The target was an HNH nuclease domain-containing protein.

Target sequence: MAPRRRTGPTDTVRLLVHQRDGGRCVRCDSPRDLTIHHRVNRGMGSSREEWINQPHNLLLVCTTCNSWFEDHPRESYSSGWKVRRPMRPDEMTVIYPGGAEYVLRADGTRARVMPPRRTSAPHSPAGGAR

Starting binder sequence: QRGRELTSEEMEALLKIFRELLERFAEFARENPNAEAIEELEDAMDSIISSAKRRLRREGAAAGEELRKEVSEEFERAKKRASQ

Computed backbone of the complex, before any changes:
């Protein structure tokens, strides 16, 4: 019988995340020792949020990086690897290997945040008024 | 139900099954926009995937082709039930 209450994501959701993230750690690009990381933590009344185990709150990461987030909260929050309530996971972008930035969606897809188009306005910001 | 981690070959077999089911699930959802039917099939898909994972863990990646056929048939039955 399927579990009545799940404390973690379903196997389907785990596979969605694995496919979305290309089988590699979102932080370090390692293909080894992969696990699922919750961007918003489960431990503080988290089971009330219906989205806590949905793909946009989850990242595929290696176990080393999973531990790394707890030791480096400032970087983790600024890169979107951790998200602090009341922010929603689909409201905070995530930095992927190579610096690409994505918004993650509840359906397991992601959308690239395109950098601003380079304009003729100051390539050299120094030329722009410095 | 702690199982060992899947090997790379077992994971590839499971992902192949998953991709096929996901395509068929997406097709069903386009044709049947009833939220209850979609949720029912989604629950069935998760159960099917969990069973496939356990079988791969038990029997290894070599079970993959037979499993794909069984999963495909089981998924079609679930689609019929969900659409009724």
């Amino acid at each position: 019988m399927a579990p009545r209450r799940r404390t973690g994501p379903t196997d389907t959701v785990r596979l969605l995340v694995h496919q979305r993230d290309g089988g590699r750690c979102v932080r370090c690009d390692s293909p080894r020792d992969l696990t699922i990381h919750h961007r918003v933590n489960r431990g503080m009344g988290s089971s009330r949020e219906e989205w806590i185990n949905q793909p946009h709150n989850l990242l595929l990461v290696c176990t080393t990086c999973n531990s790394w987030f707890e030791d480096h909260p400032r970087e983790s929050y600024s890169s979107g690897w951790k998200v602090r309530r009341p922010m929603r996971p689909d409201e905070m972008t995530v930095i992927y290997p190579g610096g690409a930035e994505y918004v993650l969606r509840a359906d397991g897809t992601r959308a690239r945040v395109m950098p601003p188009r380079r304009t003729s306005a100051p390539h050299s910001p120094a030329g722009g008024a410095r | 139900q702690r199982g060992r981690e899947l090997t790379s070959e077992e994971m590839e077999a499971l992902l192949k099954i998953f991709r096929e089911l996901l395509e068929r699930f997406a097709e069903f959802a386009r044709e049947n926009p009833n939220a209850e039917a979609i949720e029912e099939l989604e629950d069935a898909m998760d159960s099917i995937i969990s069973s496939a994972k356990r079988r791969l863990r038990r029997e290894g990646a070599a079970a993959g082709e037979e499993l794909r056929k069984e999963v495909s048939e089981e998924f079609e039955r679930a689609k019929k039930r969900a659409s009724q």

All structures and changes in binding were computed, and none was tested by experiment.

## Mutant 1: L15N and R19L

The starting binder served as the first template, the design to be mutated and compared against. L15N and R19L replaced two of its helix 1 residues: Leu15, which lay against target Leu15, and Arg19, which touched target Gln19. Computed binding went down sharply, and the complex could not be modeled reliably. A polar asparagine probably suited the target leucine poorly, although the two mutations were not separated.

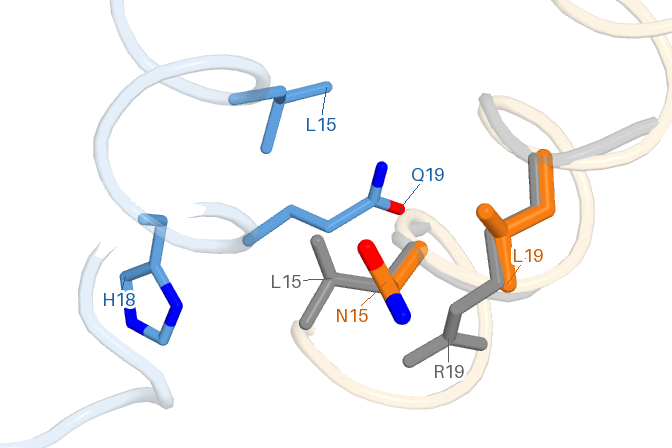
L15N and R19L overlaid on the template's pose near target Leu15, His18 and Gln19, with old side chains gray, new ones orange and target residues blue. Dashes in these pictures mark polar contacts in a single prediction; only those that persist from model to model count as bonds in the text.

## Mutant 2: L15W, R19N and D46N

L15W and R19N altered the same two contacts, while D46N replaced a helix 2 aspartate that hydrogen-bonded to target Thr10, Thr12 and the backbone of Asp11 and Thr12. Computed binding fell steeply, leaving no dependable pose. Asparagine may have been a weaker acceptor for these bonds, or tryptophan too bulky.

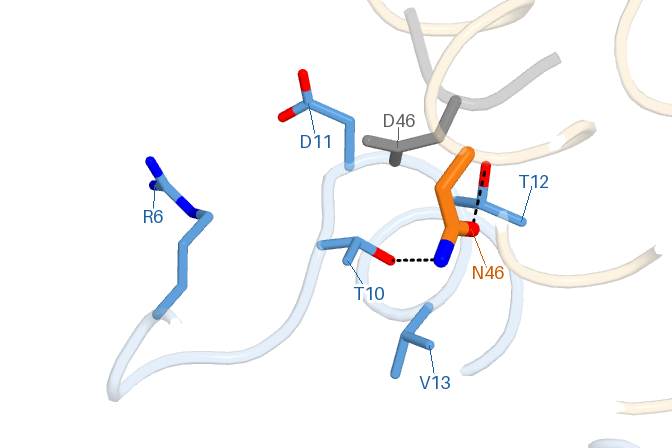
D46N beside target Thr10, Asp11 and Thr12.

## Mutant 3: F18D and K53E

F18D replaced a helix 1 ring resting on target Thr12, Leu15 and Leu16, and K53E reversed the charge of a helix 2 lysine salt-bridged to target Asp11. The result was a large drop in computed binding, with the binder's placement uncertain. Both carboxylates were plausible causes, one facing a largely nonpolar patch and the other a like charge.

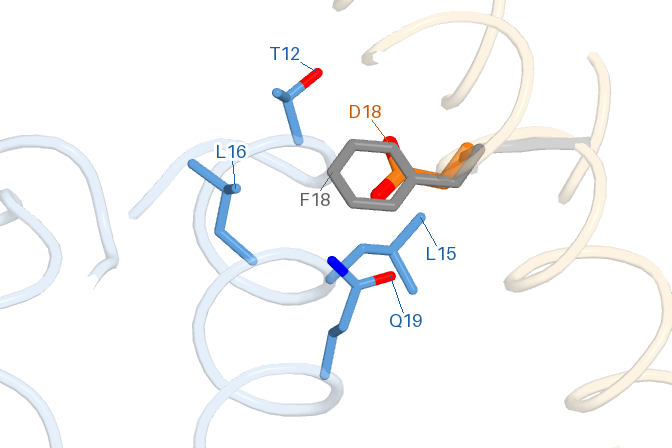
F18D overlaid on the template's pose near target Thr12, Leu15 and Leu16.

## Mutant 4: S50A and G64K

S50A removed a helix 2 hydroxyl that hydrogen-bonded to target Asp11, and G64K changed a helix 3 residue without persistent target contact. Computed binding went down. Binder Ala50 only grazed target Asp11, Lys64 formed no lasting contact, and binder Asp46 lost its bond to the target Thr12 backbone. The missing hydrogen bonds were the likeliest explanation.

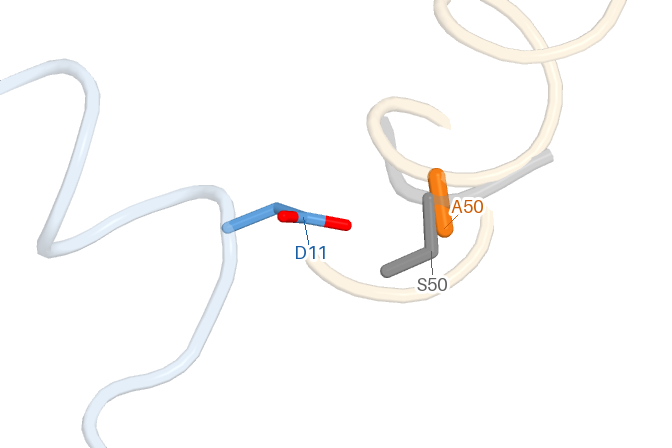
S50A next to target Asp11.

## Mutant 5: M11P and L14W

In helix 1, M11P and L14W replaced residues touching target His18 and Leu15, respectively. Computed binding went far down, and no credible complex emerged. Proline could have distorted the helix, and tryptophan could have crowded the target leucine.

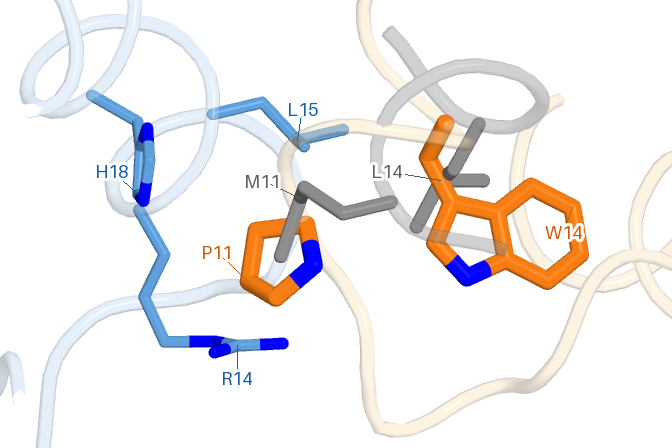
M11P and L14W with target Arg14, Leu15 and His18.

## Mutant 6: F18L and R19L

F18L and R19L put leucines in place of the ring against target Thr12, Leu15 and Leu16 and the arginine against target Gln19. A steep fall in computed binding followed, and the pose was unresolved. Leucine perhaps covered the nonpolar patch less fully than phenylalanine, but R19L, shared with mutant 1, could also have been responsible.

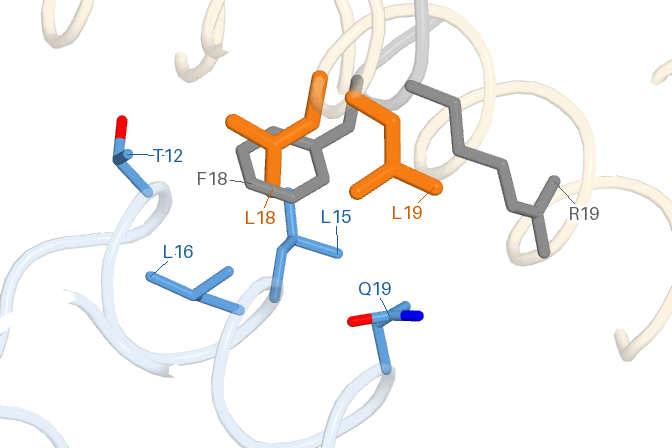
F18L and R19L with target Thr12, Leu15, Leu16 and Gln19.

## Mutant 7: M11L and K53Q

M11L put a branched side chain where methionine met target His18, and K53Q neutralized the partner of target Asp11. Computed binding dropped greatly. No trustworthy pose was obtained, but glutamine cannot form a salt bridge, which offered one likely reason.

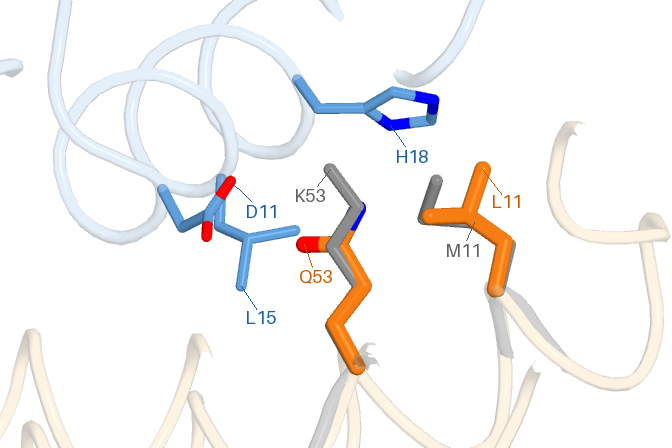
M11L and K53Q overlaid on the template's pose near target Asp11, Leu15 and His18.

## Mutant 8: M11R, K53Q and A62S

M11R and K53Q again changed the residues contacting target His18 and Asp11, while A62S affected a helix 3 position with no stable contact. Computed binding went down by a wide margin, and the binder could not be placed with confidence. The recurrence of K53Q suggested that the salt bridge mattered, though binder Met11 was also lost both times.

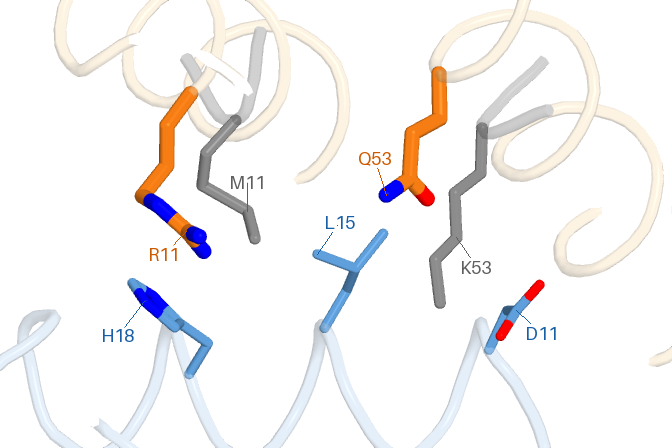
M11R and K53Q with target Asp11, Leu15 and His18.

## Mutant 9: L15I, F18Y and R19K

L15I, F18Y and R19K made conservative changes to helix 1 residues that together covered target Thr12, Leu15, Leu16 and Gln19. Computed binding fell sharply, with no reliable structure to inspect. This surface may have tolerated neither tyrosine's hydroxyl nor isoleucine's different branching, but their individual effects remained unknown.

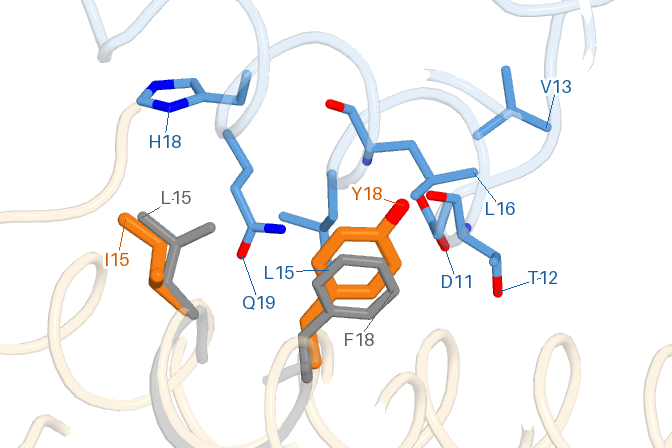
F18Y and L15I overlaid on the template's pose near target Thr12, Leu15, Leu16 and Gln19.

## Mutant 10: Q1N, R19M and M45L

Q1N changed the binder's first residue, which lacked a steady contact. R19M replaced the arginine against target Gln19, and M45L a helix 2 methionine that brushed target Thr12. Computed binding went up, and this mutant became the template.

The new residues behaved much like the old ones. Elsewhere, binder Asp46 gained packing against target Thr12, and binder Ile49 lost it against target Leu15. These contacts did not clearly explain the gain.

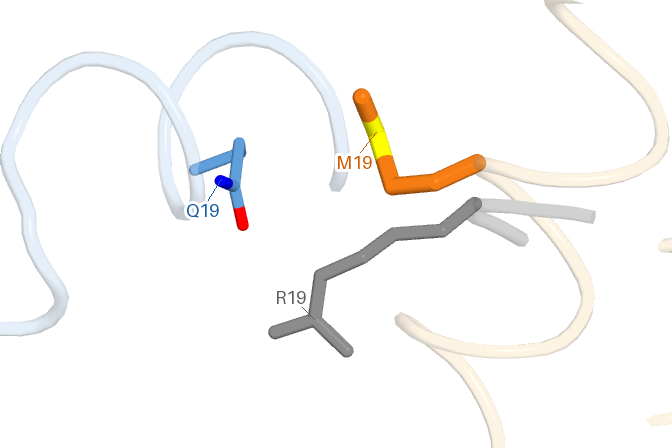
R19M beside target Gln19.

## Mutant 11: L15M and S72G

L15M replaced the binder leucine that touched only target Leu15, and S72G changed a helix 3 serine with no regular target partner. Computed binding rose, and both mutations were carried forward. Binder Met15 kept the original contact and also reached target His18 and Gln19, whereas binder Gly72 remained unengaged. Methionine's longer, flexible chain probably accounted for the rise by spanning more of the target helix.

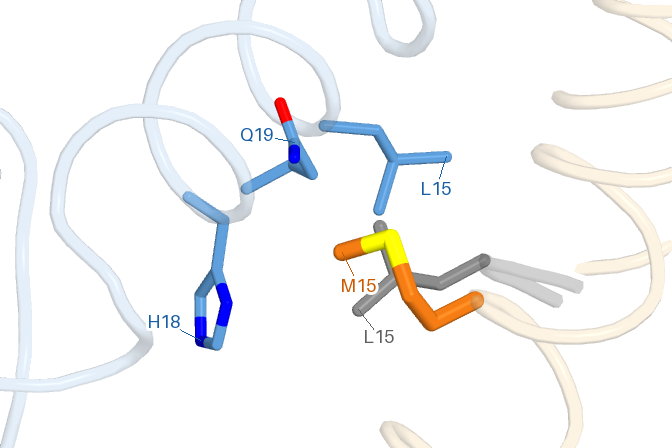
L15M with target Leu15, His18 and Gln19.

## Mutant 12: M15L, I17V and K53R

M15L reverted the methionine spanning target Leu15, His18 and Gln19. I17V changed a helix 1 residue without sustained contact, and K53R the lysine paired with target Asp11. Computed binding went down. Binder Arg53 preserved the salt bridge and added packing against target Asp11, and binder Val17 stayed unengaged, but the restored leucine reached only target Leu15. That narrower contact was the probable cause, consistent with mutant 11.

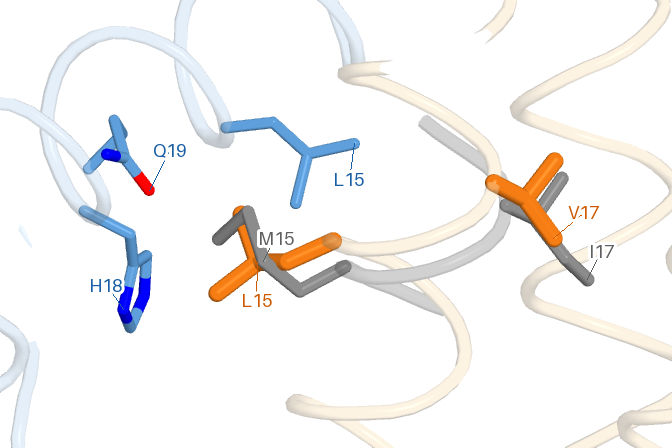
M15L and I17V with target Leu15, His18 and Gln19.

## Mutant 13: L14E and M19R

L14E replaced a leucine lying on target Leu15, and M19R restored arginine where methionine touched target Gln19. Computed binding declined heavily, and no convincing pose was found. Because arginine had supported a defined interface in the starting binder, the new charge against a target leucine was the stronger suspect.

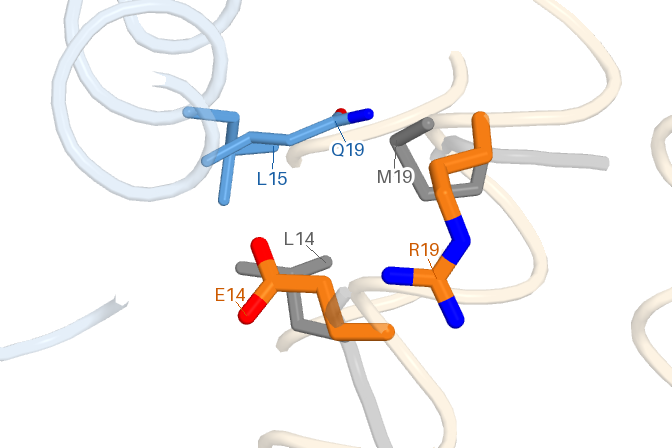
L14E and M19R with target Leu15 and Gln19.

## Mutant 14: M19Q, L21P and A26S

All three mutations lay in helix 1. M19Q replaced the methionine against target Gln19, while L21P and A26S changed residues without consistent target contacts. Computed binding went up substantially, making this the new template.

The pose shifted, and binder Ser26 hydrogen-bonded to the backbone of target Asp107, a loop residue. Binder Gln19 only skimmed target Gln19, and Pro21 of the binder made no steady contact, but neighboring Leu22 now settled against target Leu15, Leu16 and Gln19. Binder Phe18 lost its packing with target Thr12 and Leu16, as did binder Asp46 with target Thr10. Proline may have bent the helix toward a better fit while serine anchored it, although no mutation could be credited alone.

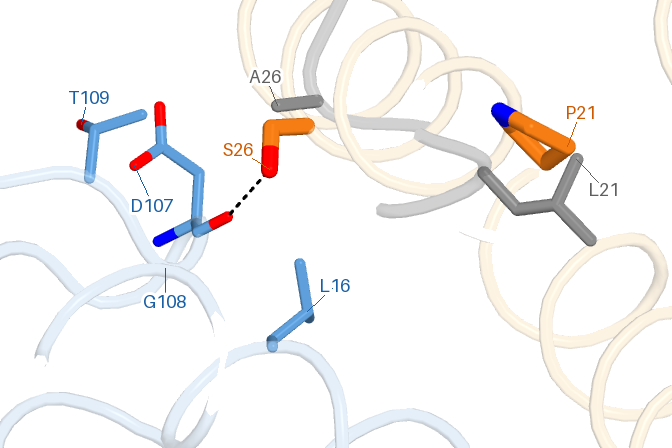
A26S and L21P near target Leu16, Asp107, Gly108 and Thr109, with the previous binder overlaid on the new pose.

## Mutant 15: L14K, F25L and S26L

L14K replaced a leucine on target Leu15, F25L a helix 1 ring on target Thr12 and Leu16, and S26L the serine bonded to target Asp107. Computed binding went down steeply, and the arrangement of the complex became uncertain. A charge at a nonpolar contact, the smaller side chain at position 25 and the missing hydroxyl could each have contributed.

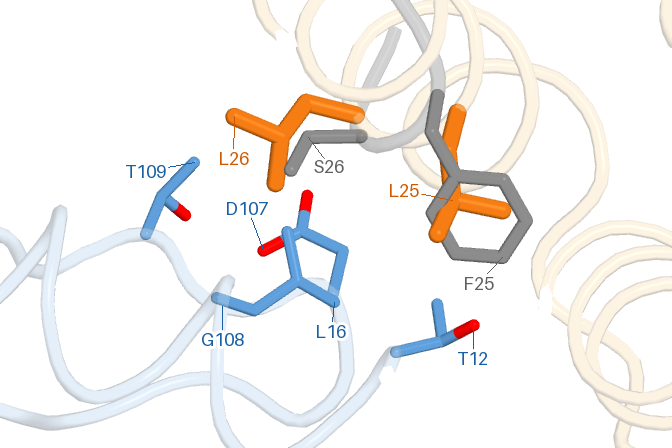
F25L and S26L with target Thr12, Leu16 and Asp107.

## Mutant 16: F18W and D43L

F18W enlarged the ring touching target Leu15, and D43L replaced a helix 2 aspartate with no lasting contact. There was a large fall in computed binding. Binder Trp18 still met target Leu15, and binder Leu43 grazed target Thr10. Binder Ala29, Glu42 and Asp46 even gained packing against target Asp107, Val13 and Thr10, respectively, so the contacts left the fall unexplained.

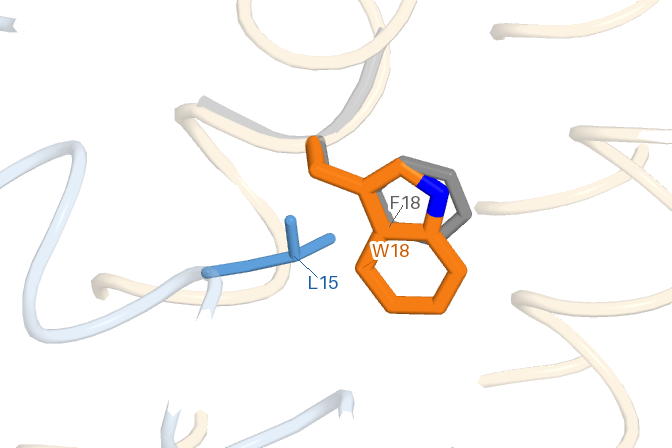
F18W beside target Leu15.

## Mutant 17: R30M, D43E and I49T

R30M replaced a helix 1 arginine salt-bridged to target Asp107. In helix 2, D43E lengthened an unengaged aspartate, and I49T replaced an isoleucine against target Asp11, Thr12 and Leu15. Computed binding ended far below the template's. Binder Met30 scarcely reached target Asp107, binder Thr49 retained only target Leu15, and the new glutamate found no steady partner. The lost salt bridge and reduced packing were both likely contributors.

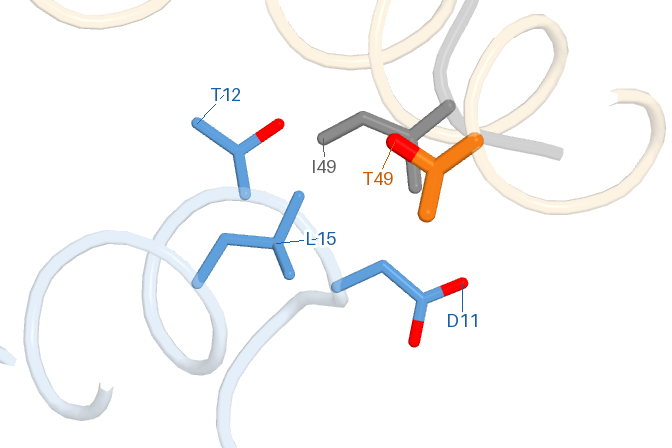
I49T with target Asp11, Thr12 and Leu15.

## Mutant 18: L14M and S26D

L14M changed a leucine against target Leu15, and S26D the serine bonded to the target Asp107 backbone. Computed binding went down greatly. Binder Met14 made only glancing contact with target Leu15, as did binder Asp26 with target Leu16 and Asp107. Binder Met11 gained contact with target Leu15, but binder Phe25 lost target Leu16. Aspartate lacks serine's hydrogen-bond donor and may have been repelled by target Asp107, while looser nonpolar packing could have added to the loss.

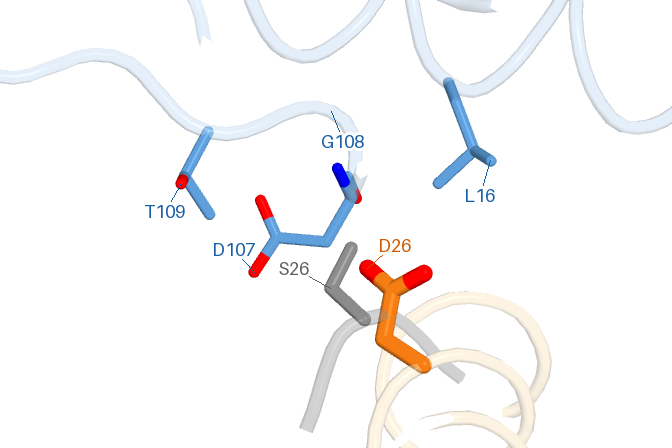
S26D with target Leu16, Asp107, Gly108 and Thr109.

## Final design and target preferences

Mutant 14 was the best design, with computed binding far above that of the starting binder. It carried Q1N, L15M, R19Q, L21P, A26S, M45L and S72G, and its interface was predicted with confidence.

Final binder sequence: NRGRELTSEEMEALMKIFQEPLERFSEFARENPNAEAIEELEDALDSIISSAKRRLRREGAAAGEELRKEVGEEFERAKKRASQ

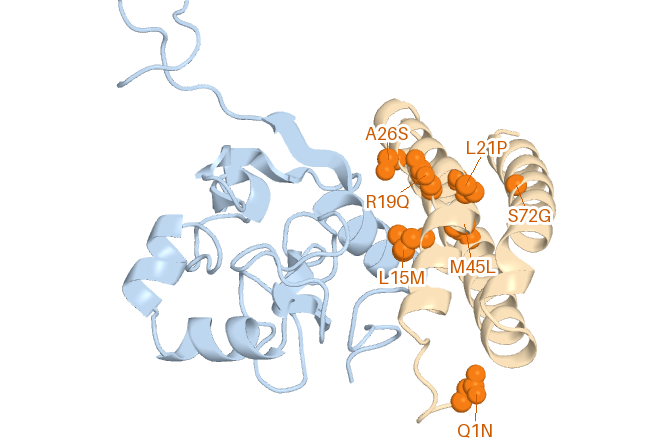
The final complex, with the target pale blue, the binder pale orange and side chains that differ from the start as orange spheres.

The predictions favored a nonpolar binder face against the target helix bearing Thr12, Leu15, Leu16, His18 and Gln19. That face comprised methionines at positions 11 and 15, leucines at 14, 22 and 45, phenylalanines at 18 and 25, and isoleucine at 49. Polar anchors flanked it. Binder Glu42 and Asp46 hydrogen-bonded around target Thr10 and Thr12, positively charged Lys53 and Arg30 of the binder paired with target Asp11 and Asp107, respectively, and binder Ser26 offered a small hydroxyl-bearing side chain to the target Asp107 backbone.

The predictions disfavored mutants with a charge at binder position 14 or 18, a substitute for Phe18, leucine or aspartate at 26, or no positive charge at 30 or 53. Because every mutant combined several mutations, these single-position preferences remained inferences.